The target was a CARD domain-containing protein from therian mammals, and the sequence used may represent just one domain of it. Its binding site lay mostly on helices, with a short loop at the C-terminal end, and mixed charged and polar side chains with hydrophobic ones.

Target sequence: MADNILRAKRKQFINSVGEGTINGLLDELLEKKVLNQEEMERIKLVNDTVMDKARDLCDSVTRKGPQASQILLTYICNEDVYLAGVLQLS

Starting binder, a nanobody (VHH): EVQLLESGGGEVQPGGSLRLSCAASGFTFSDYAMHWYRQAPGKQREWVSTITRSGYTMYASSVKGRFTISRDNAKNTLYLQMSSLRAEDTAVYYCAKLNPPLIGSENNIYWGQGTLVTVKP

A model of the two together, with the target as the first chain:
């Protein structure tokens, strides 16, 4: 179900996330083994804009399913209060 | 199981100070924002302060400049330093952990037992 929440919030996430939160998410998702090193480096280095990084990150995590998506959403709720509010996450 | 145990409440004169603590267990403390709420007699429970997992802090306007939230992730402990206390600060103070939205979850907020702070007139 968390992947359905993330899918529903995709546009708002891409339009509202900052680079600091993207970098924090990449570190968290690597630590929690949602992303491997190669995936993290692709998202960080291949995408030119913050929005492109956000799109790639969001879509990659959504494709990995509800547990991966829950880790991303949990990070946002507990670190980026502004984004959590925009996404209506509590 | 999530457990939150507040301590440090007591009686204090107006203008005095107290430090509240909340011992946390049953979850990865460093992954979560932590919150203080309070409930005065006959009132609804109200938000007081939040600290994010990285340490960014937020305060209700009624306490800003007088209260300081902090955390010690090594000790799994949340703190609230209260100063310049007023009669209106008299309340039971609660430590809280919020879960992200989950479909089917009945428990979005975990509360401690509370610790009473009384500011004497």
């Amino acid at each position: 179900m968390a992947d359905n929440i993330l899918r529903a919030k995709r546009k708002q996430f891409i339009n509202s996330v900052g680079e600091g939160t993207i970098n924090g998410l990449l570190d968290e998702l690597l630590e929690k083994k949602v992303l491997n090193q190669e995936e993290m480096e692709r998202i960080k280095l291949v995408n030119d804009t913050v929005m492109d990084k956000a799109r790639d990150l969001c879509d990659s995590v959504t494709r990995k399913g509800p547990q991966a998506s829950q880790i991303l959403l949990t990070y946002i709720c507990n670190e980026d209060v502004y984004l959590a509010g925009v996404l209506q996450l509590s | 199981e999530v457990q939150l145990l507040e301590s440090g409440g007591g009686e204090v004169q107006p203008g005095g100070s107290l430090r509240l603590s909340c011992a946390a267990s049953g979850f990865t403390f460093s992954d979560y924002a932590m919150h203080w709420y309070r409930q005065a007699p006959g009132k609804q429970r109200e938000w007081v302060s939040t600290i994010t997992r990285s340490g960014y802090t937020m305060y209700a306007s009624s306490v800003k400049g007088r209260f300081t939230i902090s955390r010690d992730n090594a000790k799994n402990t949340l703190y609230l330093q209260m100063s310049s206390l007023r009669a209106e600060d008299t309340a039971v103070y609660y430590c809280a952990k919020l879960n992200p939205p989950l479909i089917g979850s009945e428990n979005n907020i975990y509360w401690g037992q509370g610790t009473l702070v009384t500011v004497k007139p």

Every structure and outcome described here came from prediction, and none was measured. Residues are numbered sequentially along each chain, not by an antibody numbering scheme.

Step 1 made the replacement Leu102Ile in the binder's CDR3, and the design ranked about the same as the start. Leucine had only grazed target Gln70, whereas isoleucine lay against target Ala2, Ile5 and Gln70. The added contact brought no evident benefit, and the start remained the running best.

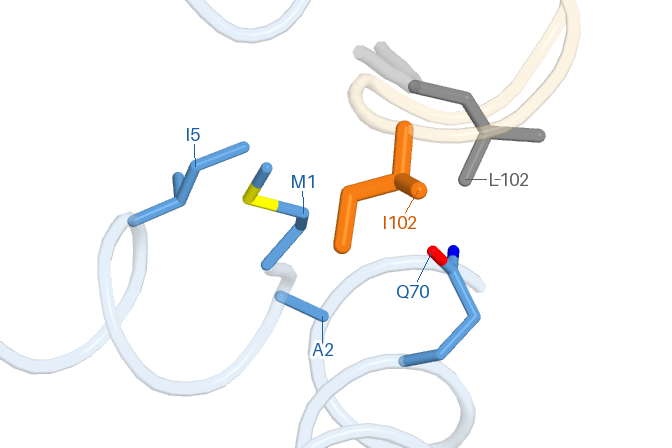
Leu102Ile is shown with the old side chain in gray, the new one in orange, and target Met1, Ala2, Ile5 and Gln70 in blue. In every panel, a dashed line is a polar contact in that particular model; the discussion ignores those that don't recur across predictions.

Step 2, Pro100Thr in CDR3, ranked worse. Proline had rested on target Thr74, and with threonine the binder could not be placed reliably. Proline's ring restricts the backbone, so it may have shaped the loop as well as supplying a contact.

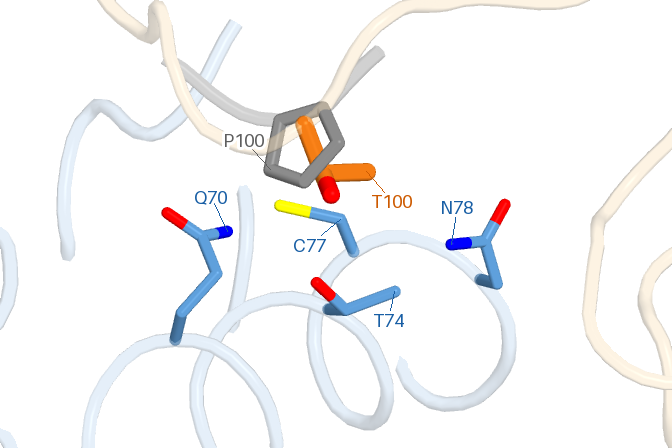
Pro100Thr is laid onto the earlier design's pose, beside target Gln70, Thr74, Cys77 and Asn78.

In step 3, Ala33Gln in CDR1 sent computed binding down. Alanine had sat against target Asn78 and hydrogen-bonded to it through the backbone. The glutamine variant had no dependable pose, perhaps because so close an approach left little room for a longer side chain.

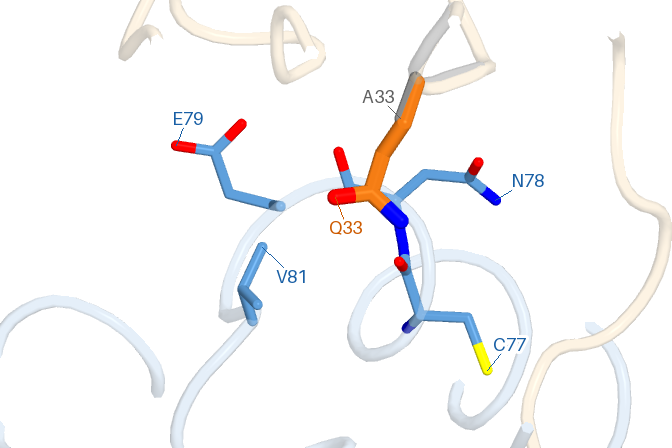
Ala33Gln is overlaid on the earlier pose, with target Cys77, Asn78, Glu79 and Val81.

Step 4 tried Arg53Tyr in CDR2, which ranked lower. Arginine had formed a salt bridge with target Glu28, packed against Tyr75, Asn78 and Glu79, and shared a backbone-to-backbone hydrogen bond with Asn78. With tyrosine the predicted complex became uncertain. An aromatic ring offers packing but no positive charge, which may explain part of the loss.

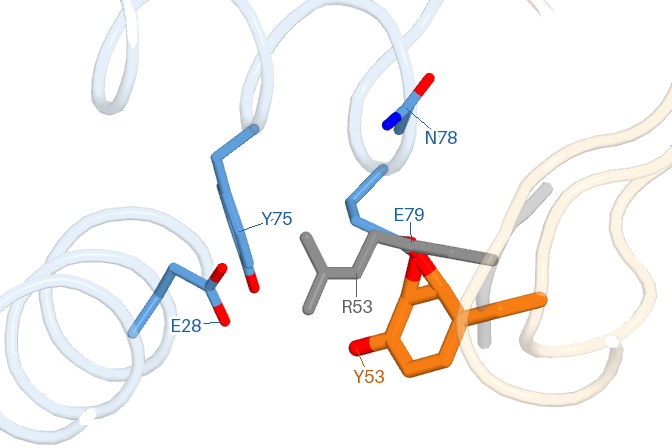
Arg53Tyr appears among target Glu28, Tyr75, Asn78 and Glu79.

Thr52Ser, in CDR2, left the ranking essentially unchanged in step 5. Serine lay against target Glu79 as threonine had, suggesting that the methyl group was dispensable. Elsewhere, binder Tyr32 lost contact with target Thr74, while binder Asp31 lost both its salt bridge to target Lys32 and its unfavorable proximity to Glu28. These effects may have partly cancelled, and threonine stayed.

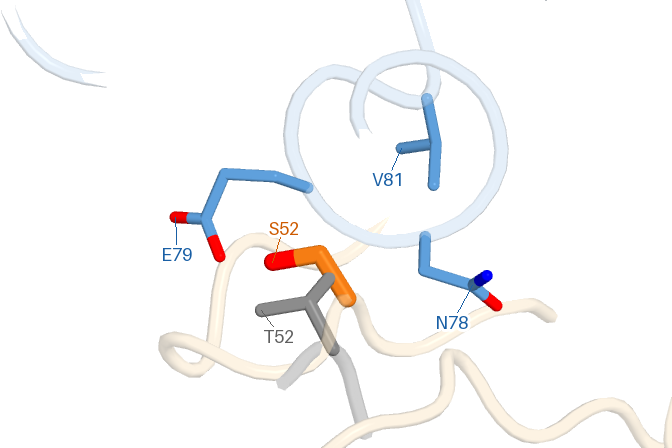
Thr52Ser is drawn with target Asn78, Glu79 and Val81.

Step 6, Met58Leu in CDR2, came out roughly level with the running best. Both side chains packed against target Val81, so this hydrophobic contact seemed to accept either a flexible or a branched partner. Methionine was retained.

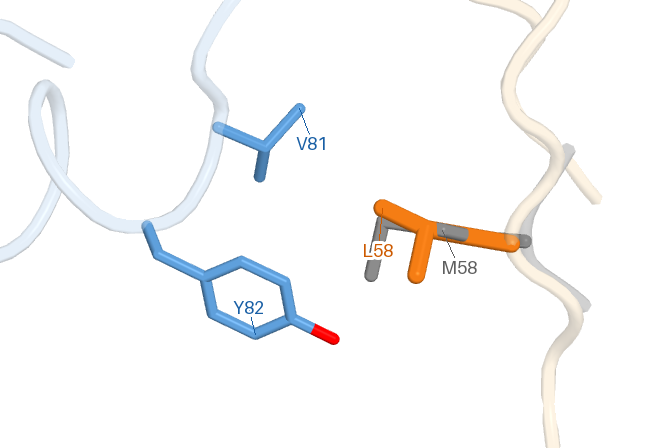
Met58Leu is shown near target Val81 and Tyr82.

With Ala33Asn in CDR1, step 7 ranked worse. The close fit of alanine against target Asn78 gave way to an unsettled pose. Asparagine is shorter than glutamine, but was probably still too bulky or too polar for this spot.

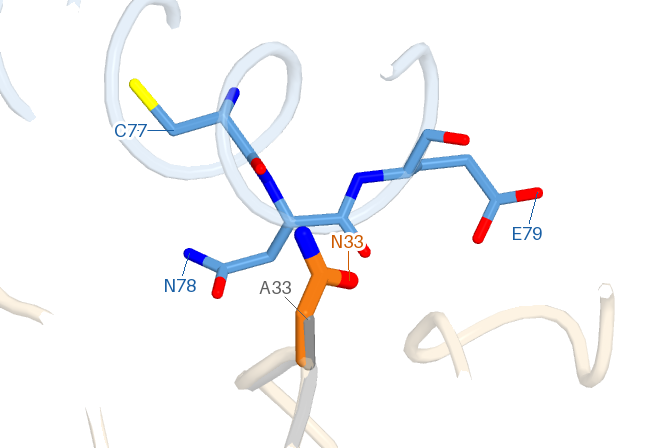
Ala33Asn is placed on the earlier pose, next to target Cys77, Asn78 and Glu79.

Step 8 introduced Tyr56Lys in CDR2, and computed binding went up. Tyrosine had made no lasting contact with the target, whereas lysine formed a salt bridge with target Glu79. That acidic side chain already accepted hydrogen bonding from binder Ser54, and a nearby positive charge plausibly complemented it. This variant became the running best.

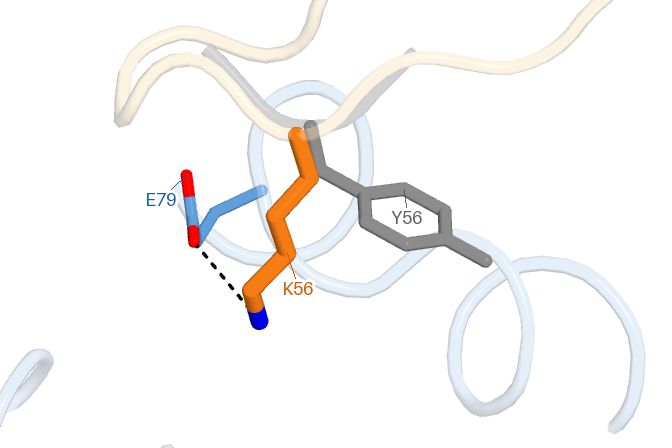
Tyr56Lys is drawn with target Glu79.

In step 9, Ile103Tyr in CDR3 made no real difference to the ranking. Isoleucine had lacked a steady partner in this pose, and tyrosine reached target Met1 and Ile5. However, binder Leu102 lost the contact with Ile5 that it had in the running best, so one contact may simply have been traded for another. The replacement was not kept.

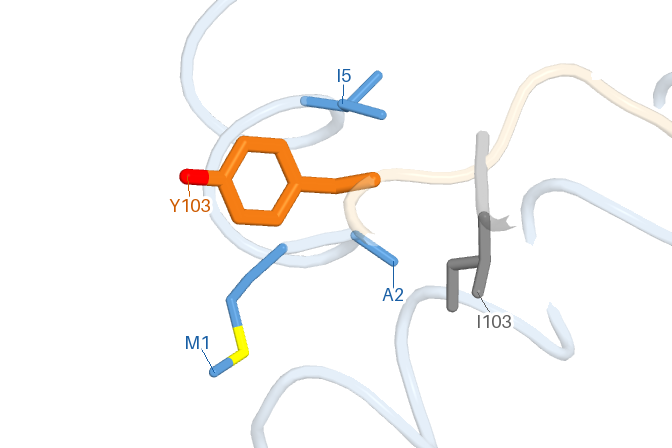
Ile103Tyr is shown by target Met1, Ala2 and Ile5, with the old binder laid onto the new pose.

Step 10 put Ala33Leu into CDR1, and the design ranked far lower. Alanine had fitted against target Asn78, but leucine yielded no trustworthy arrangement of the two proteins. Because leucine is nonpolar, bulk looked a likelier common problem than polarity for the larger residues at this position.

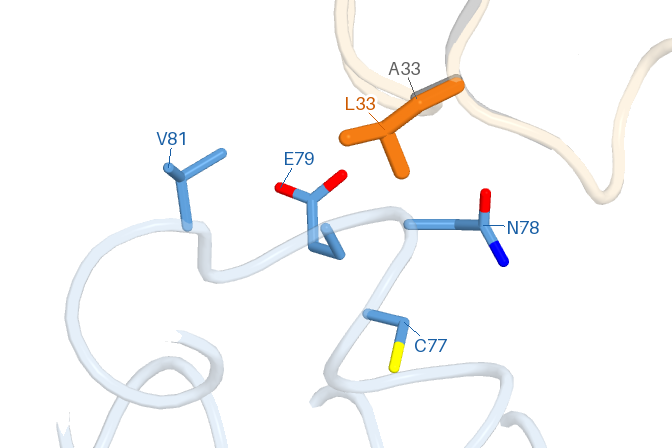
Ala33Leu is superimposed on the earlier pose, with target Cys77, Asn78, Glu79 and Val81.

Tyr32Gln in CDR1 lowered computed binding in step 11. Tyrosine had covered target Thr74 and Asn78, while glutamine only brushed Asn78. Neighboring binder Asp31 also lost its salt bridge with target Lys32 and its closeness to Glu28. The broad ring probably provided a packing surface that a narrow, flexible amide side chain could not match.

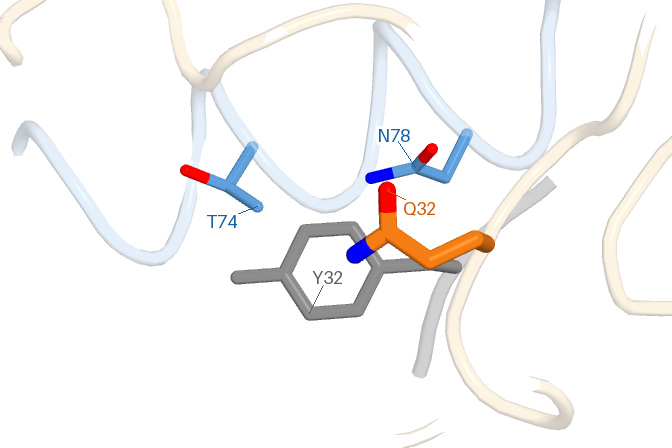
Tyr32Gln appears beside target Thr74 and Asn78.

Step 12, Ala33Gly in CDR1, ranked far worse. Glycine removed the methyl group at the contact with target Asn78, and the binder's placement became unreliable. Lost packing or a looser backbone could have been responsible. Together with the larger replacements, this suggested that position 33 needed a side chain, but only a very small one.

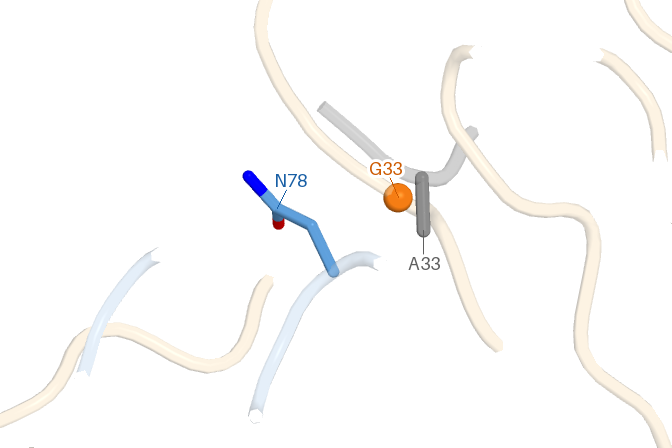
Ala33Gly is shown with target Asn78.

In step 13, Arg53Lys in CDR2 drove computed binding down sharply. Arginine had paired with target Glu28 and lain across Tyr75, Asn78 and Glu79, despite the like charge of target Lys32 nearby. Lysine kept the charge but produced no convincing pose. As neither tyrosine nor lysine could substitute, arginine's reach and its flat, hydrogen-bonding guanidinium group probably mattered along with its charge.

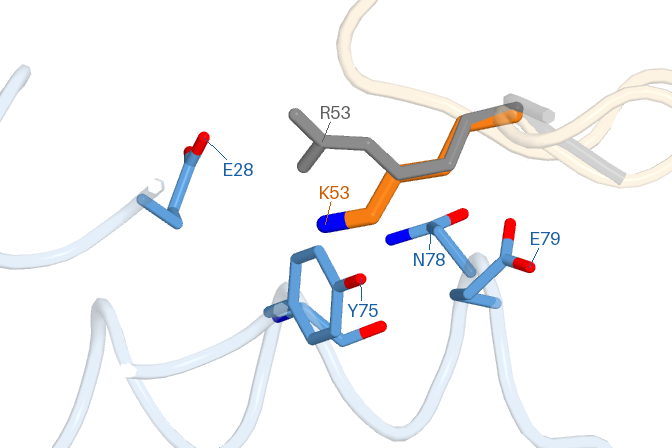
Arg53Lys is laid onto the earlier pose, among target Glu28, Tyr75, Asn78 and Glu79.

Step 14 made the replacement Pro101Ala in CDR3, and the design ranked far better. Proline had packed against target Leu89, whereas alanine only skimmed Gln70, so the gain seemed to lie elsewhere. The pose shifted: binder Leu98 met target Cys77, binder Ile103 settled onto target Leu73 and Thr74, and binder Leu102 left target Ile5. Removing the proline's constraint may have let the loop bring its hydrophobic side chains onto the helix. The variant, carrying Lys56 and Ala101, became the running best.

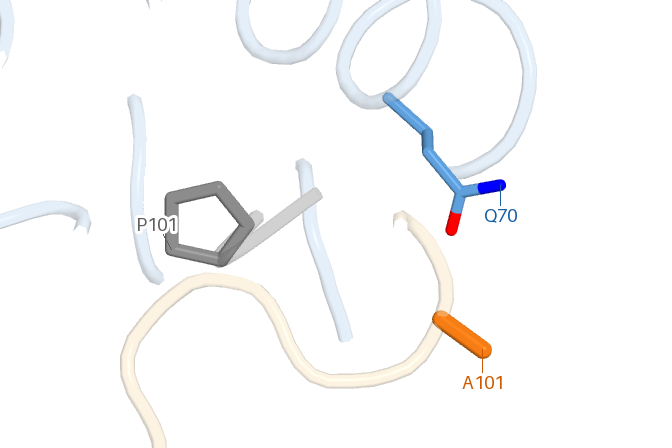
Pro101Ala is drawn near target Gln70, with the old binder laid onto the new pose.

Ile103Leu in CDR3 ranked lower in step 15. In the shifted pose, isoleucine had touched target Leu73, Thr74, Cys77 and Leu89, and leucine kept only Leu73. The backbone hydrogen bond between binder Gly104 and target Leu89 also disappeared. The two side chains are equal in size, so the position of the branch appeared to determine the fit.

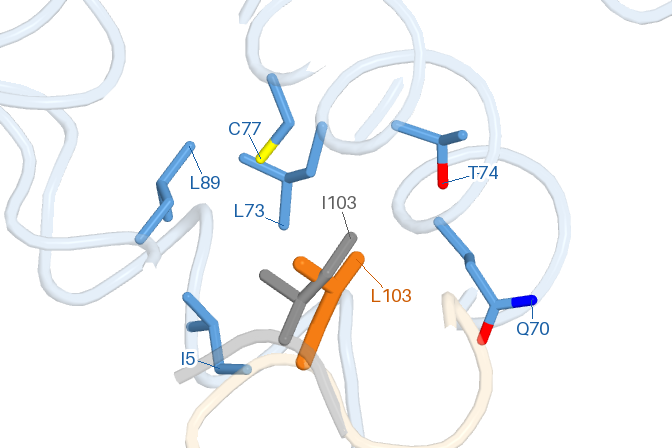
Ile103Leu is shown with target Ile5, Gln70, Leu73, Thr74, Cys77 and Leu89.

Step 16 tried Thr50Arg in CDR2, and computed binding fell steeply. Threonine had no consistent target contact, and the arginine variant could not be positioned with confidence, so the contacts did not explain the result. A long, charged side chain may have crowded the interface or disturbed neighboring binder residues.

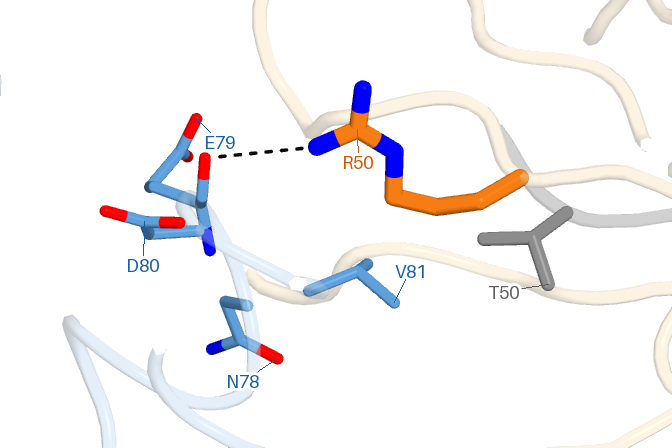
Thr50Arg is overlaid on the earlier pose, near target Asn78, Glu79, Asp80 and Val81.

In step 17, Ile109Lys in CDR3 ranked higher. Neither residue touched the target steadily, although binder Pro100 gained a contact with target Gln70. An indirect effect on the loop was possible, but the contacts left the cause unclear. The replacement was kept.

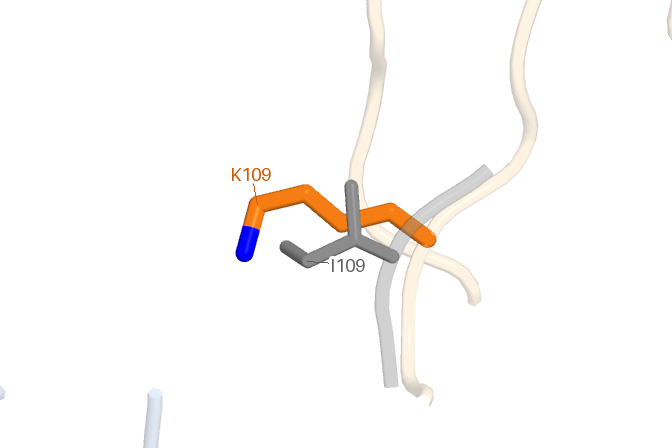
Ile109Lys is shown with no target residue close enough to be drawn.

The best design overall combined Tyr56Lys, Pro101Ala and Ile109Lys. It ranked far better than the start, and its interface was predicted with confidence.

Final sequence: EVQLLESGGGEVQPGGSLRLSCAASGFTFSDYAMHWYRQAPGKQREWVSTITRSGKTMYASSVKGRFTISRDNAKNTLYLQMSSLRAEDTAVYYCAKLNPALIGSENNKYWGQGTLVTVKP

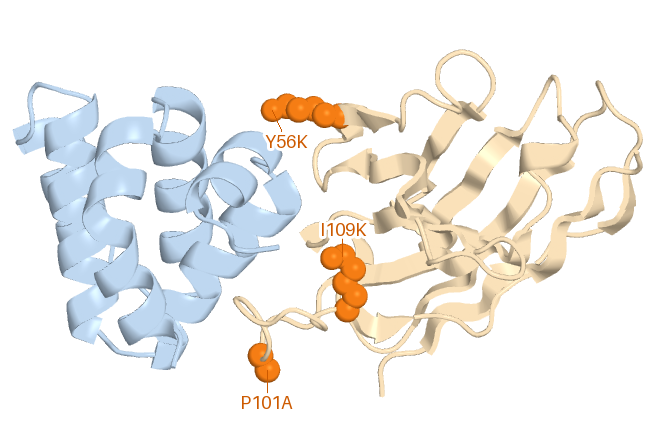
The whole final complex is shown with the target in pale blue, the binder in pale orange, and the side chains that differ from the start as orange spheres.

Taken together, the predictions favored a binder whose CDR1 and CDR2 fitted closely around target Asn78 and Glu79. That meant an aromatic ring at binder position 32, alanine at 33, and arginine at 53 reaching to target Glu28. Target Glu79 was served by hydrogen bonds from binder Ser54 and a positive side chain at 56, while either methionine or leucine at 58 covered target Val81.

In CDR3, the predictions favored proline at 100, alanine at 101 and, away from the contact surface, lysine at 109. In that arrangement, binder Leu98 met target Cys77, and the beta-branched Ile103 fitted against target Leu73, Thr74, Cys77 and Leu89. Binder Gly104 and Asn108 hydrogen-bonded to the backbone of target Leu89.

Extra packing near the target's N-terminus brought no predicted advantage. The changes to avoid were enlarging or removing the side chain at 33, exchanging Arg53 even for lysine, giving up the ring at 32 or 100, moving the branch at 103, and placing arginine at 50.